Student: The target is a bacterial PadR N-terminal domain-containing transcription regulator: MSVSDQIMKGLLDGAILGLIAQGETYGYEIMTKLKNQEFPEISEGSIYPVLMRLNKKGYVDTTIKKSSNGGPRRKYYTITDSGLKELKVFKSKWQVLNKGMINLFGGENDVK

The starting design is a 74-residue minibinder: MSEVKELLKRYSDEELPAMLKAVEDVVEEGLDLGDYKGQLAPFVAPEKEELSEEDKEFLRKVKEALEEEIRRRQ

Here is the predicted structure of the unmutated complex.
Amino acid sequence: MSVSDQIMKGLLDGAILGLIAQGETYGYEIMTKLKNQEFPEISEGSIYPVLMRLNKKGYVDTTIKKSSNGGPRRKYYTITDSGLKELKVFKSKWQVLNKGMINLFGGENDVK
Amino acid sequence: MSEVKELLKRYSDEELPAMLKAVEDVVEEGLDLGDYKGQLAPFVAPEKEELSEEDKEFLRKVKEALEEEIRRRQ
Repeated sequence: MSVSDQIMKGLLDGAILGLIAQGETYGYEIMTKLKNQEFPEISEGSIYPVLMRLNKKGYVDTTIKKSSNGGPRRKYYTITDSGLKELKVFKSKWQVLNKGMINLFGGENDVK
Repeated sequence: MSEVKELLKRYSDEELPAMLKAVEDVVEEGLDLGDYKGQLAPFVAPEKEELSEEDKEFLRKVKEALEEEIRRRQ
């Protein structure tokens, strides 16, 4: 696995946790939202392992229910207090890392 | 099933448990297939919206193969 692949895996966890912090959501909706955020092409197979990992770590809870508009039964994710704390840490570390990488590469803003 | 068992060897230690849980969620809990197409793509046609009883029987065999491969790696 390349260094760039490892970086993307780490960023994906935080990005998905951040999406869940915006409100209760489910797998397909997360995929759609990631595509709309201009992230690099993300495979459908990459999302669910992240969700399982976040749940195992206690950062998100799951609930199985039908959607409010009568759709199919889905597994919904909500962020926990532990997840909110981790998201704060992630955002802080991302800001520090982003500033450091910008300085290293000559001050180009990260717009991607 | 021997083709399935060989296919599963190509997946990572993280991917196999996700595939197993996806089969359980769809077959045993009746959750929407659409949320699991990434995990179930090798076993379910992309245009399928609901599982037949034959599909469920096949996926139960896939579950057994997943469990076997996960145990083999422990």

Where do they meet?

Tutor: The target offers a helical patch around Tyr28, Tyr48, Pro49 and Met52, beside a basic stretch of Arg73, Arg74 and Lys75. The binder covers these with its second and third helices and the connecting loop. All structures and outcomes here are computed predictions, untested by experiment.

Student: Taking that design as the reference, give me a call on D25E: keep, cut, or indifferent?

Tutor: Indifferent; predicted binding is flat, so Asp25 stays. In helix 2, either acid hydrogen-bonds to the target's Tyr48 and forms a salt bridge with Lys75, so the extra length seems tolerated.

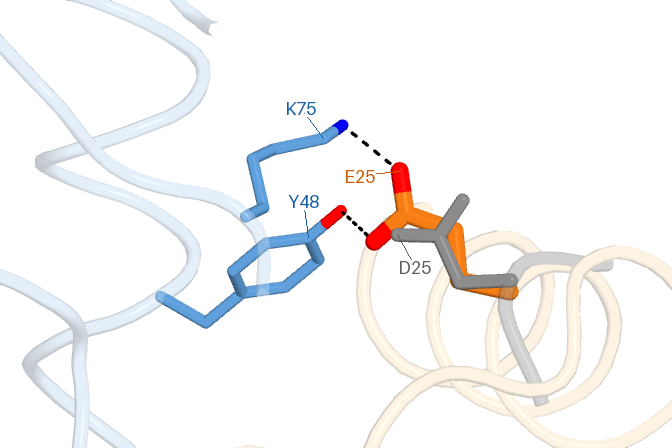
D25E is shown with the old side chain gray, the new one orange, and target residues Tyr48 and Lys75 blue. Here and below, any dashes link polar atoms that lie close in one sampled model; the description keeps to bonds found in a majority of the models.

Student: Should E15D+D32A go into affinity maturation?

Tutor: Yes; it is predicted to boost binding and becomes the reference. Position 15, in helix 2, has no steady target contact either way. In the loop, Ala32 gives up a salt bridge to the target's Arg74 but still rests against Pro72 and Arg74 and keeps its backbone hydrogen bond with Arg73. That bridge looks dispensable, though the contacts don't explain the gain.

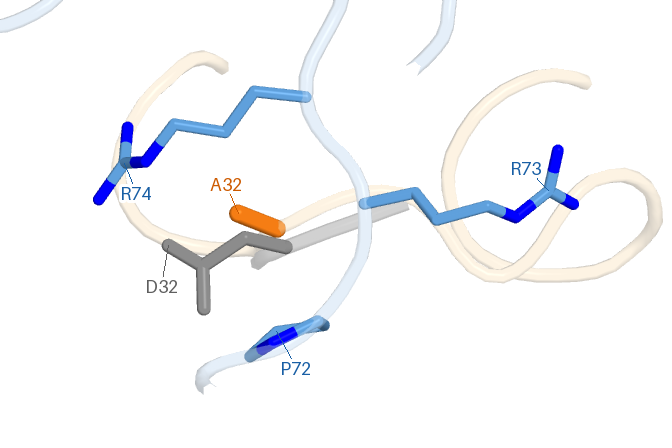
D32A is shown with target residues Pro72, Arg73 and Arg74.

Student: Describe the predicted binding consequence of K21F+D35M.

Tutor: Decline, and a steep one. The mutant cannot be placed confidently. In the reference, Lys21 lies against the target's Tyr48 and Met52, while Asp35, in helix 3, hydrogen-bonds to the target's Tyr28 backbone and pairs with Arg74. Methionine cannot replace those polar links, though either mutation could be responsible.

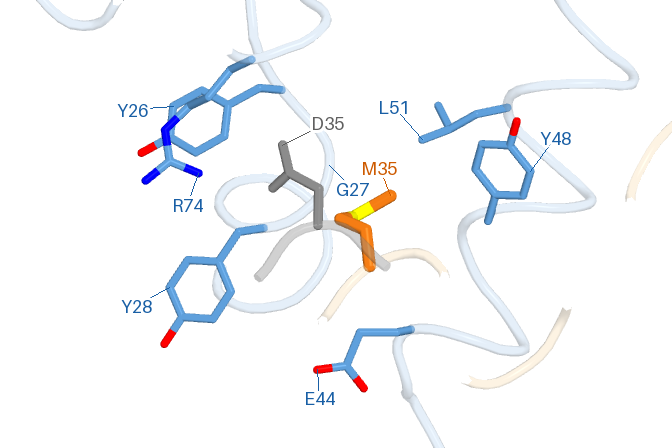
D35M is shown with target residues including Tyr28, Tyr48 and Arg74.

Student: What's the binding outcome of A22L+A32K?

Tutor: A large predicted reduction, with no reliable docking. The binder's Ala22 only grazes the target's Tyr48. Leucine might crowd that spot, or Lys32 might be repelled by the target's arginines.

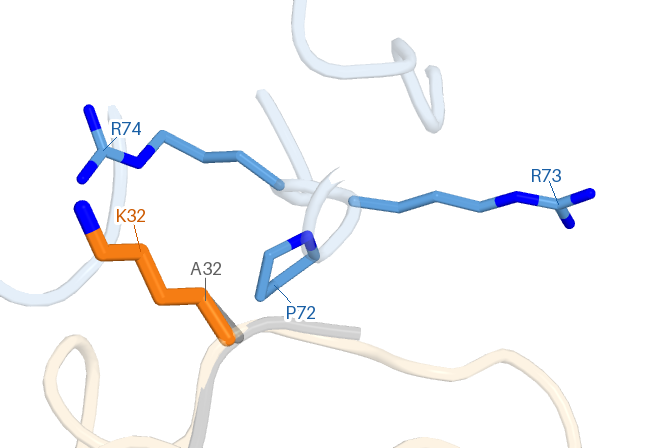
A32K is shown with target residues Pro72, Arg73 and Arg74.

Student: Is E29Q+L31Q expected to enhance or reduce affinity?

Tutor: It is expected to reduce it sharply, leaving the binder's placement uncertain. In the reference, Glu29 has a backbone hydrogen bond to the target's Arg73, and the loop's Leu31 nestles against the target's Ile64, Arg73 and Lys75. Polar glutamine probably suits those carbon-rich surfaces less than leucine does, but Glu29's charge disappears too.

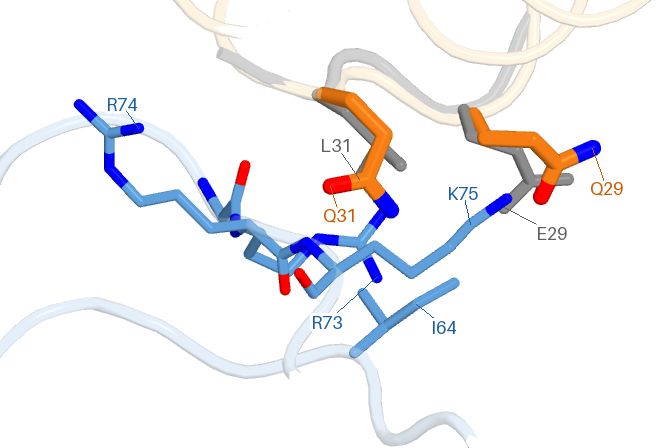
E29Q+L31Q is laid onto the reference pose beside target residues Ile64, Arg73, Arg74 and Lys75.

Student: Is binding lost with G34E?

Tutor: No, the prediction is a gain, and this mutant becomes the reference. Gly34, in helix 3, hardly reaches the target's Tyr28. Glutamate lies against Tyr28 and Arg74 and forms a salt bridge with the latter, so added surface and complementary charge plausibly both help.

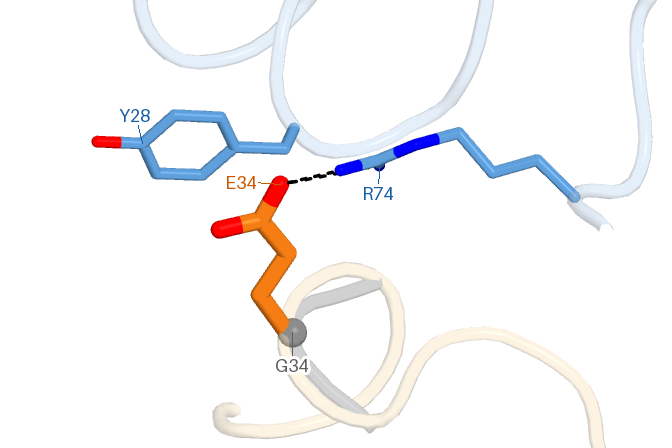
G34E is shown with target residues Tyr28 and Arg74.

Student: Keep, cut, or indifferent on D35Q+Y36S?

Tutor: Cut; predicted binding worsens greatly, and no dependable arrangement emerges. Gln35 lacks the charge that pairs with the target's Arg74, and Ser36 lacks the ring that meets its Tyr48. Either loss could undermine helix 3's hold.

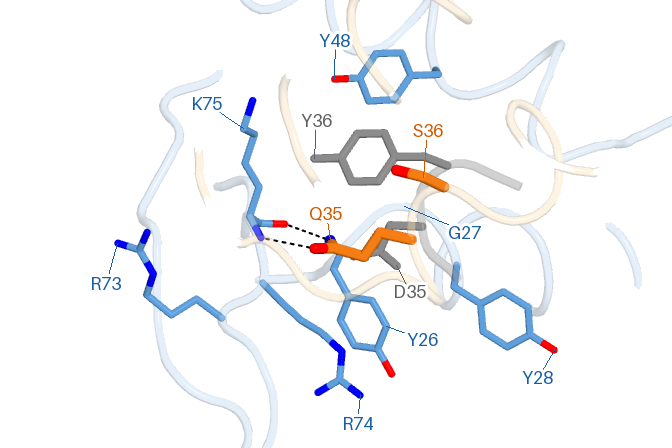
D35Q+Y36S is shown with target residues including Tyr28, Tyr48 and Arg74.

Student: Should D35F+Q39V go forward?

Tutor: No; it seems to undermine modelled binding badly. Phe35 touches a broad target patch, including Tyr28, Ile47 and Leu51, but loses aspartate's hydrogen bond and salt bridge. Val39 still meets the target's Tyr48 but drops glutamine's hydrogen bond to the Gly45 backbone. Extra hydrophobic contact apparently cannot replace these polar links.

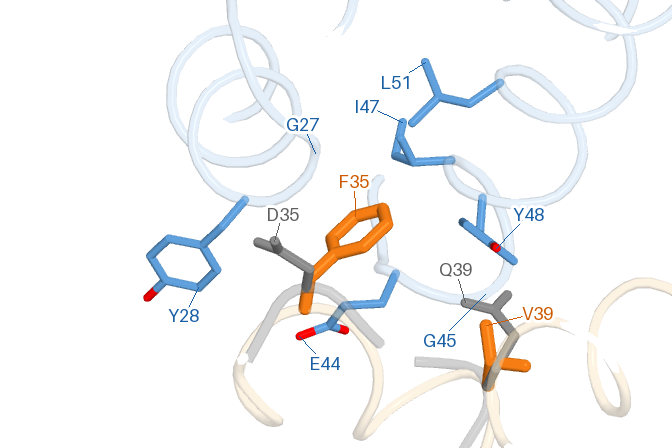
D35F+Q39V is shown with target residues including Tyr28, Gly45, Ile47 and Tyr48.

Student: What is the binding consequence of D25E+E34Q?

Tutor: None to speak of is predicted, so the reference stands. Glu25 again keeps aspartate's partners. Gln34 stays against the target's Tyr28 and trades the Arg74 salt bridge for a hydrogen bond, suggesting that charge is not essential at 34.

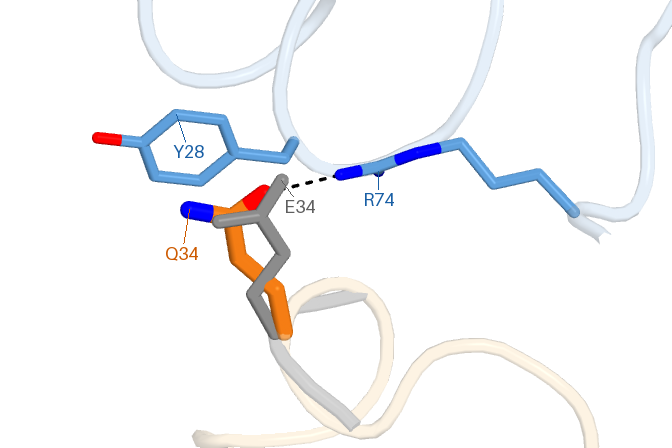
E34Q is shown with target residues Tyr28 and Arg74.

Student: What's the outcome of K21M+K37D?

Tutor: A reduction in predicted binding. Met21 keeps contact with the target's Tyr48 and Met52 and removes a positive charge near Lys75. However, Asp37 in helix 3 puts an acid near the target's Glu44, which lysine only brushes. That repulsion may outweigh any relief.

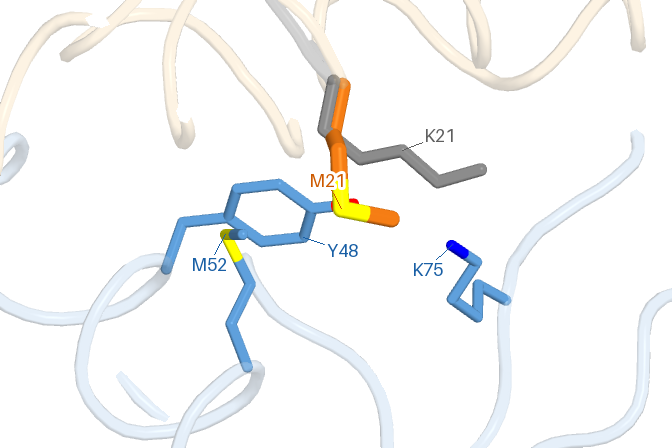
K21M is shown with target residues Tyr48, Met52 and Lys75.

Student: Is P17K+A32N expected to be affinity-enhancing or affinity-reducing?

Tutor: Expected to be enhancing, and it becomes the reference. Asn32 keeps alanine's contacts, and Lys17, like proline, scarcely touches the target's Met52. The binder's Glu14 gains contact with the target's Pro49, while Glu34 loses its packing against the target's Arg74 but keeps the salt bridge. Removing proline may steady helix 2, though neither mutation is tested alone.

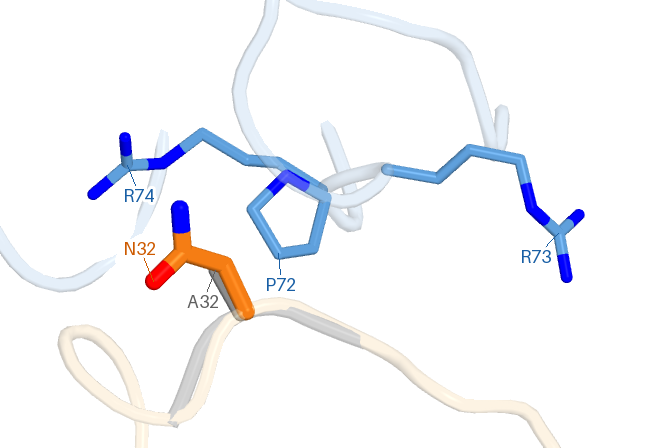
A32N is shown with target residues Pro72, Arg73 and Arg74.

Student: Is binding lost with A18G+E34D?

Tutor: Yes, predicted binding declines steeply. Gly18 loses alanine's contact with the target's Pro49 and may loosen helix 2. Asp34 keeps the charge but barely reaches the target's Tyr28 and Arg74. With glutamine apparently tolerated, this hints that reach matters at 34.

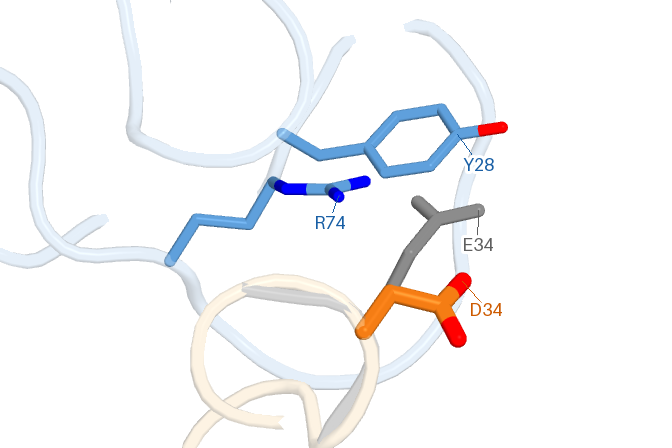
E34D is shown with target residues Tyr28 and Arg74.

Student: What's your call on K21R+G38S?

Tutor: Cut; computed binding is far worse. Arg21 keeps lysine's contacts and its like charge near the target's Lys75. Ser38, in helix 3, gains a hydrogen bond to the target's Glu44, yet binder residues 18, 32 and 34 each lose packing. Added bulk at either position may shift the binder.

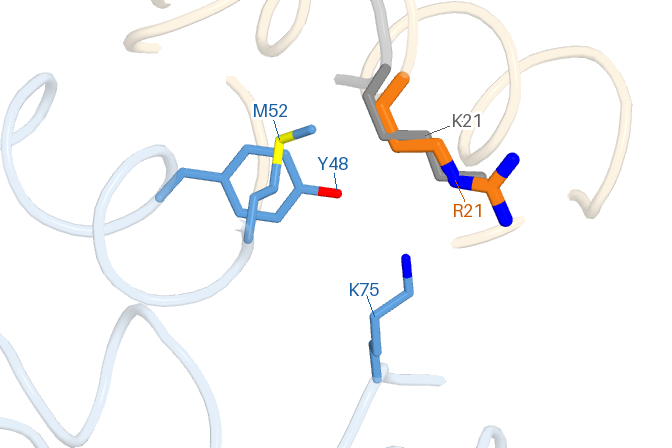
K21R is shown with target residues Tyr48, Met52 and Lys75.

Student: Does K21A+N32D belong in affinity maturation?

Tutor: No; it is predicted to undermine binding. Ala21 still touches the target's Tyr48 and Met52 without the charge near Lys75, and Asp32 restores the salt bridge to the target's Arg74. Both sound favorable, so the contacts leave this result unexplained.

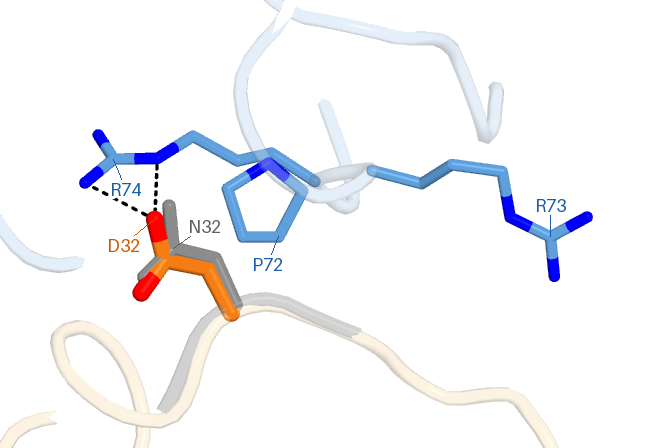
N32D is shown with target residues Pro72, Arg73 and Arg74.

Student: A verdict on the predicted effect of A18Y on binding?

Tutor: Decline. Tyr18 keeps contact with the target's Pro49 and adds Met52, but the binder's Glu14 loses both its contact with Pro49 and its salt bridge to the target's Arg53. The large ring may prop this end of helix 2 away.

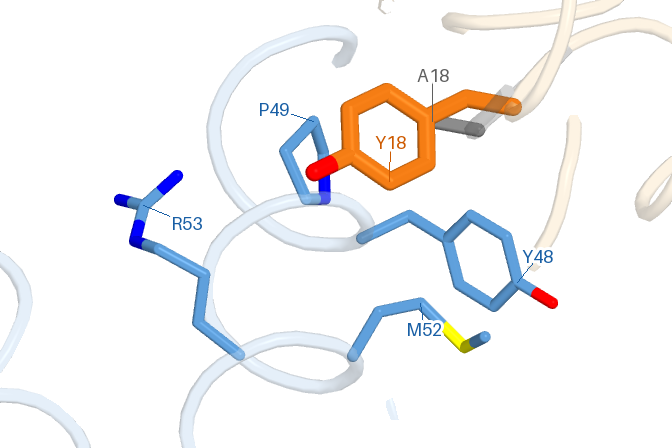
A18Y is shown with target residues Tyr48, Pro49, Met52 and Arg53.

Student: What's the binding outcome of G30Y+E34L?

Tutor: A large predicted reduction, with no trustworthy placement. Leu34 can offer the target's Arg74 neither a salt bridge nor a side-chain hydrogen bond. The binder's Gly30 only skims the target's Pro72 and Arg73, but the loop may need its flexibility.

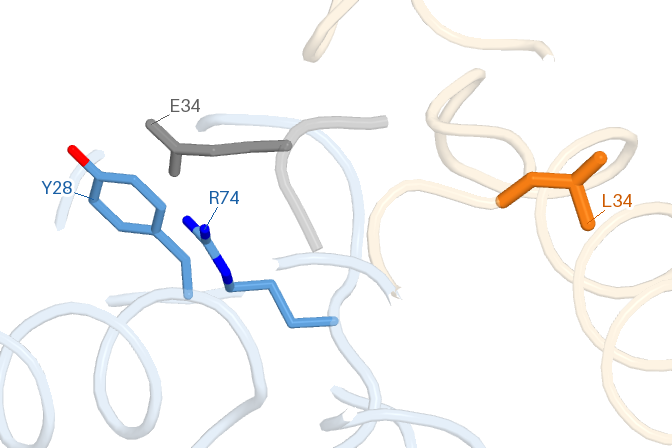
E34L is laid onto the reference pose beside target residues Tyr28 and Arg74.

Student: Is A22L+G38E expected to raise or lower affinity?

Tutor: It is expected to lower it greatly. Leu22 now presses on the target's Tyr48, while the binder's Lys21 loses that contact. Glu38 hydrogen-bonds to the backbone of the target's Glu44, which glycine only grazes, but brings two acids together. Crowding and repulsion could both contribute.

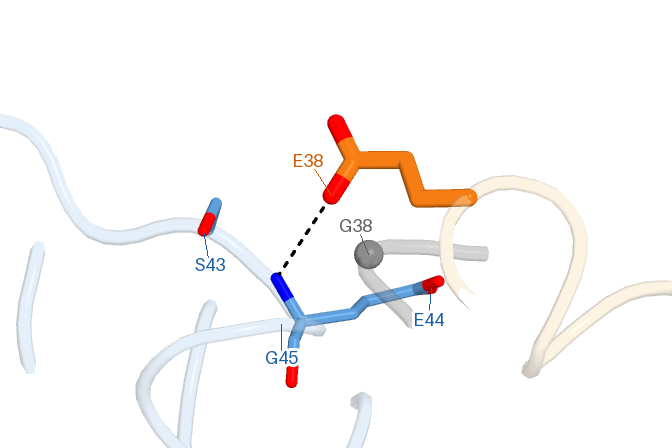
G38E is shown with target residues Ser43, Glu44 and Gly45.

Student: Which design comes out best overall?

Tutor: The one carrying E15D+P17K+D32N+G34E, with a confidently modelled interface and far better predicted binding than the start: MSEVKELLKRYSDEDLKAMLKAVEDVVEEGLNLEDYKGQLAPFVAPEKEELSEEDKEFLRKVKEALEEEIRRRQ

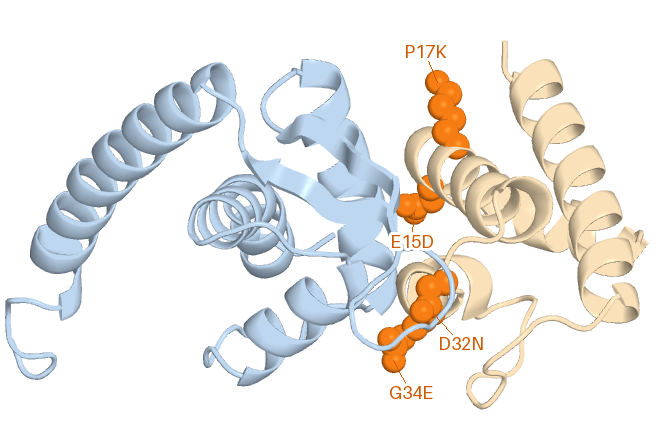
The final complex is shown with the target pale blue, the binder pale orange, and side chains that differ from the start as orange spheres.

Student: What does this target want from a binder?

Tutor: The predictions favor acids facing its Arg53, Lys75 and Arg74: Glu14, Asp or Glu at 25, and Asp35. Binder position 34 favors a long polar side chain reaching the target's Tyr28 and Arg74, and G34E is the only gain traced to a single mutation.

They also favor keeping hydrophobic Leu31 against the target's Ile64, and Ala or Asn at 32, pairing backbones with its Arg73. The binder's Lys21, aromatic Tyr36 and hydrogen-bonding Gln39 gather around the target's Tyr48, while small Ala18 fits against its Pro49.

They disfavor bulk at binder position 18. Less certainly, because those mutations come in pairs, they disfavor replacing Asp35, enlarging positions 22, 30 or 38, and placing acids near the target's Glu44.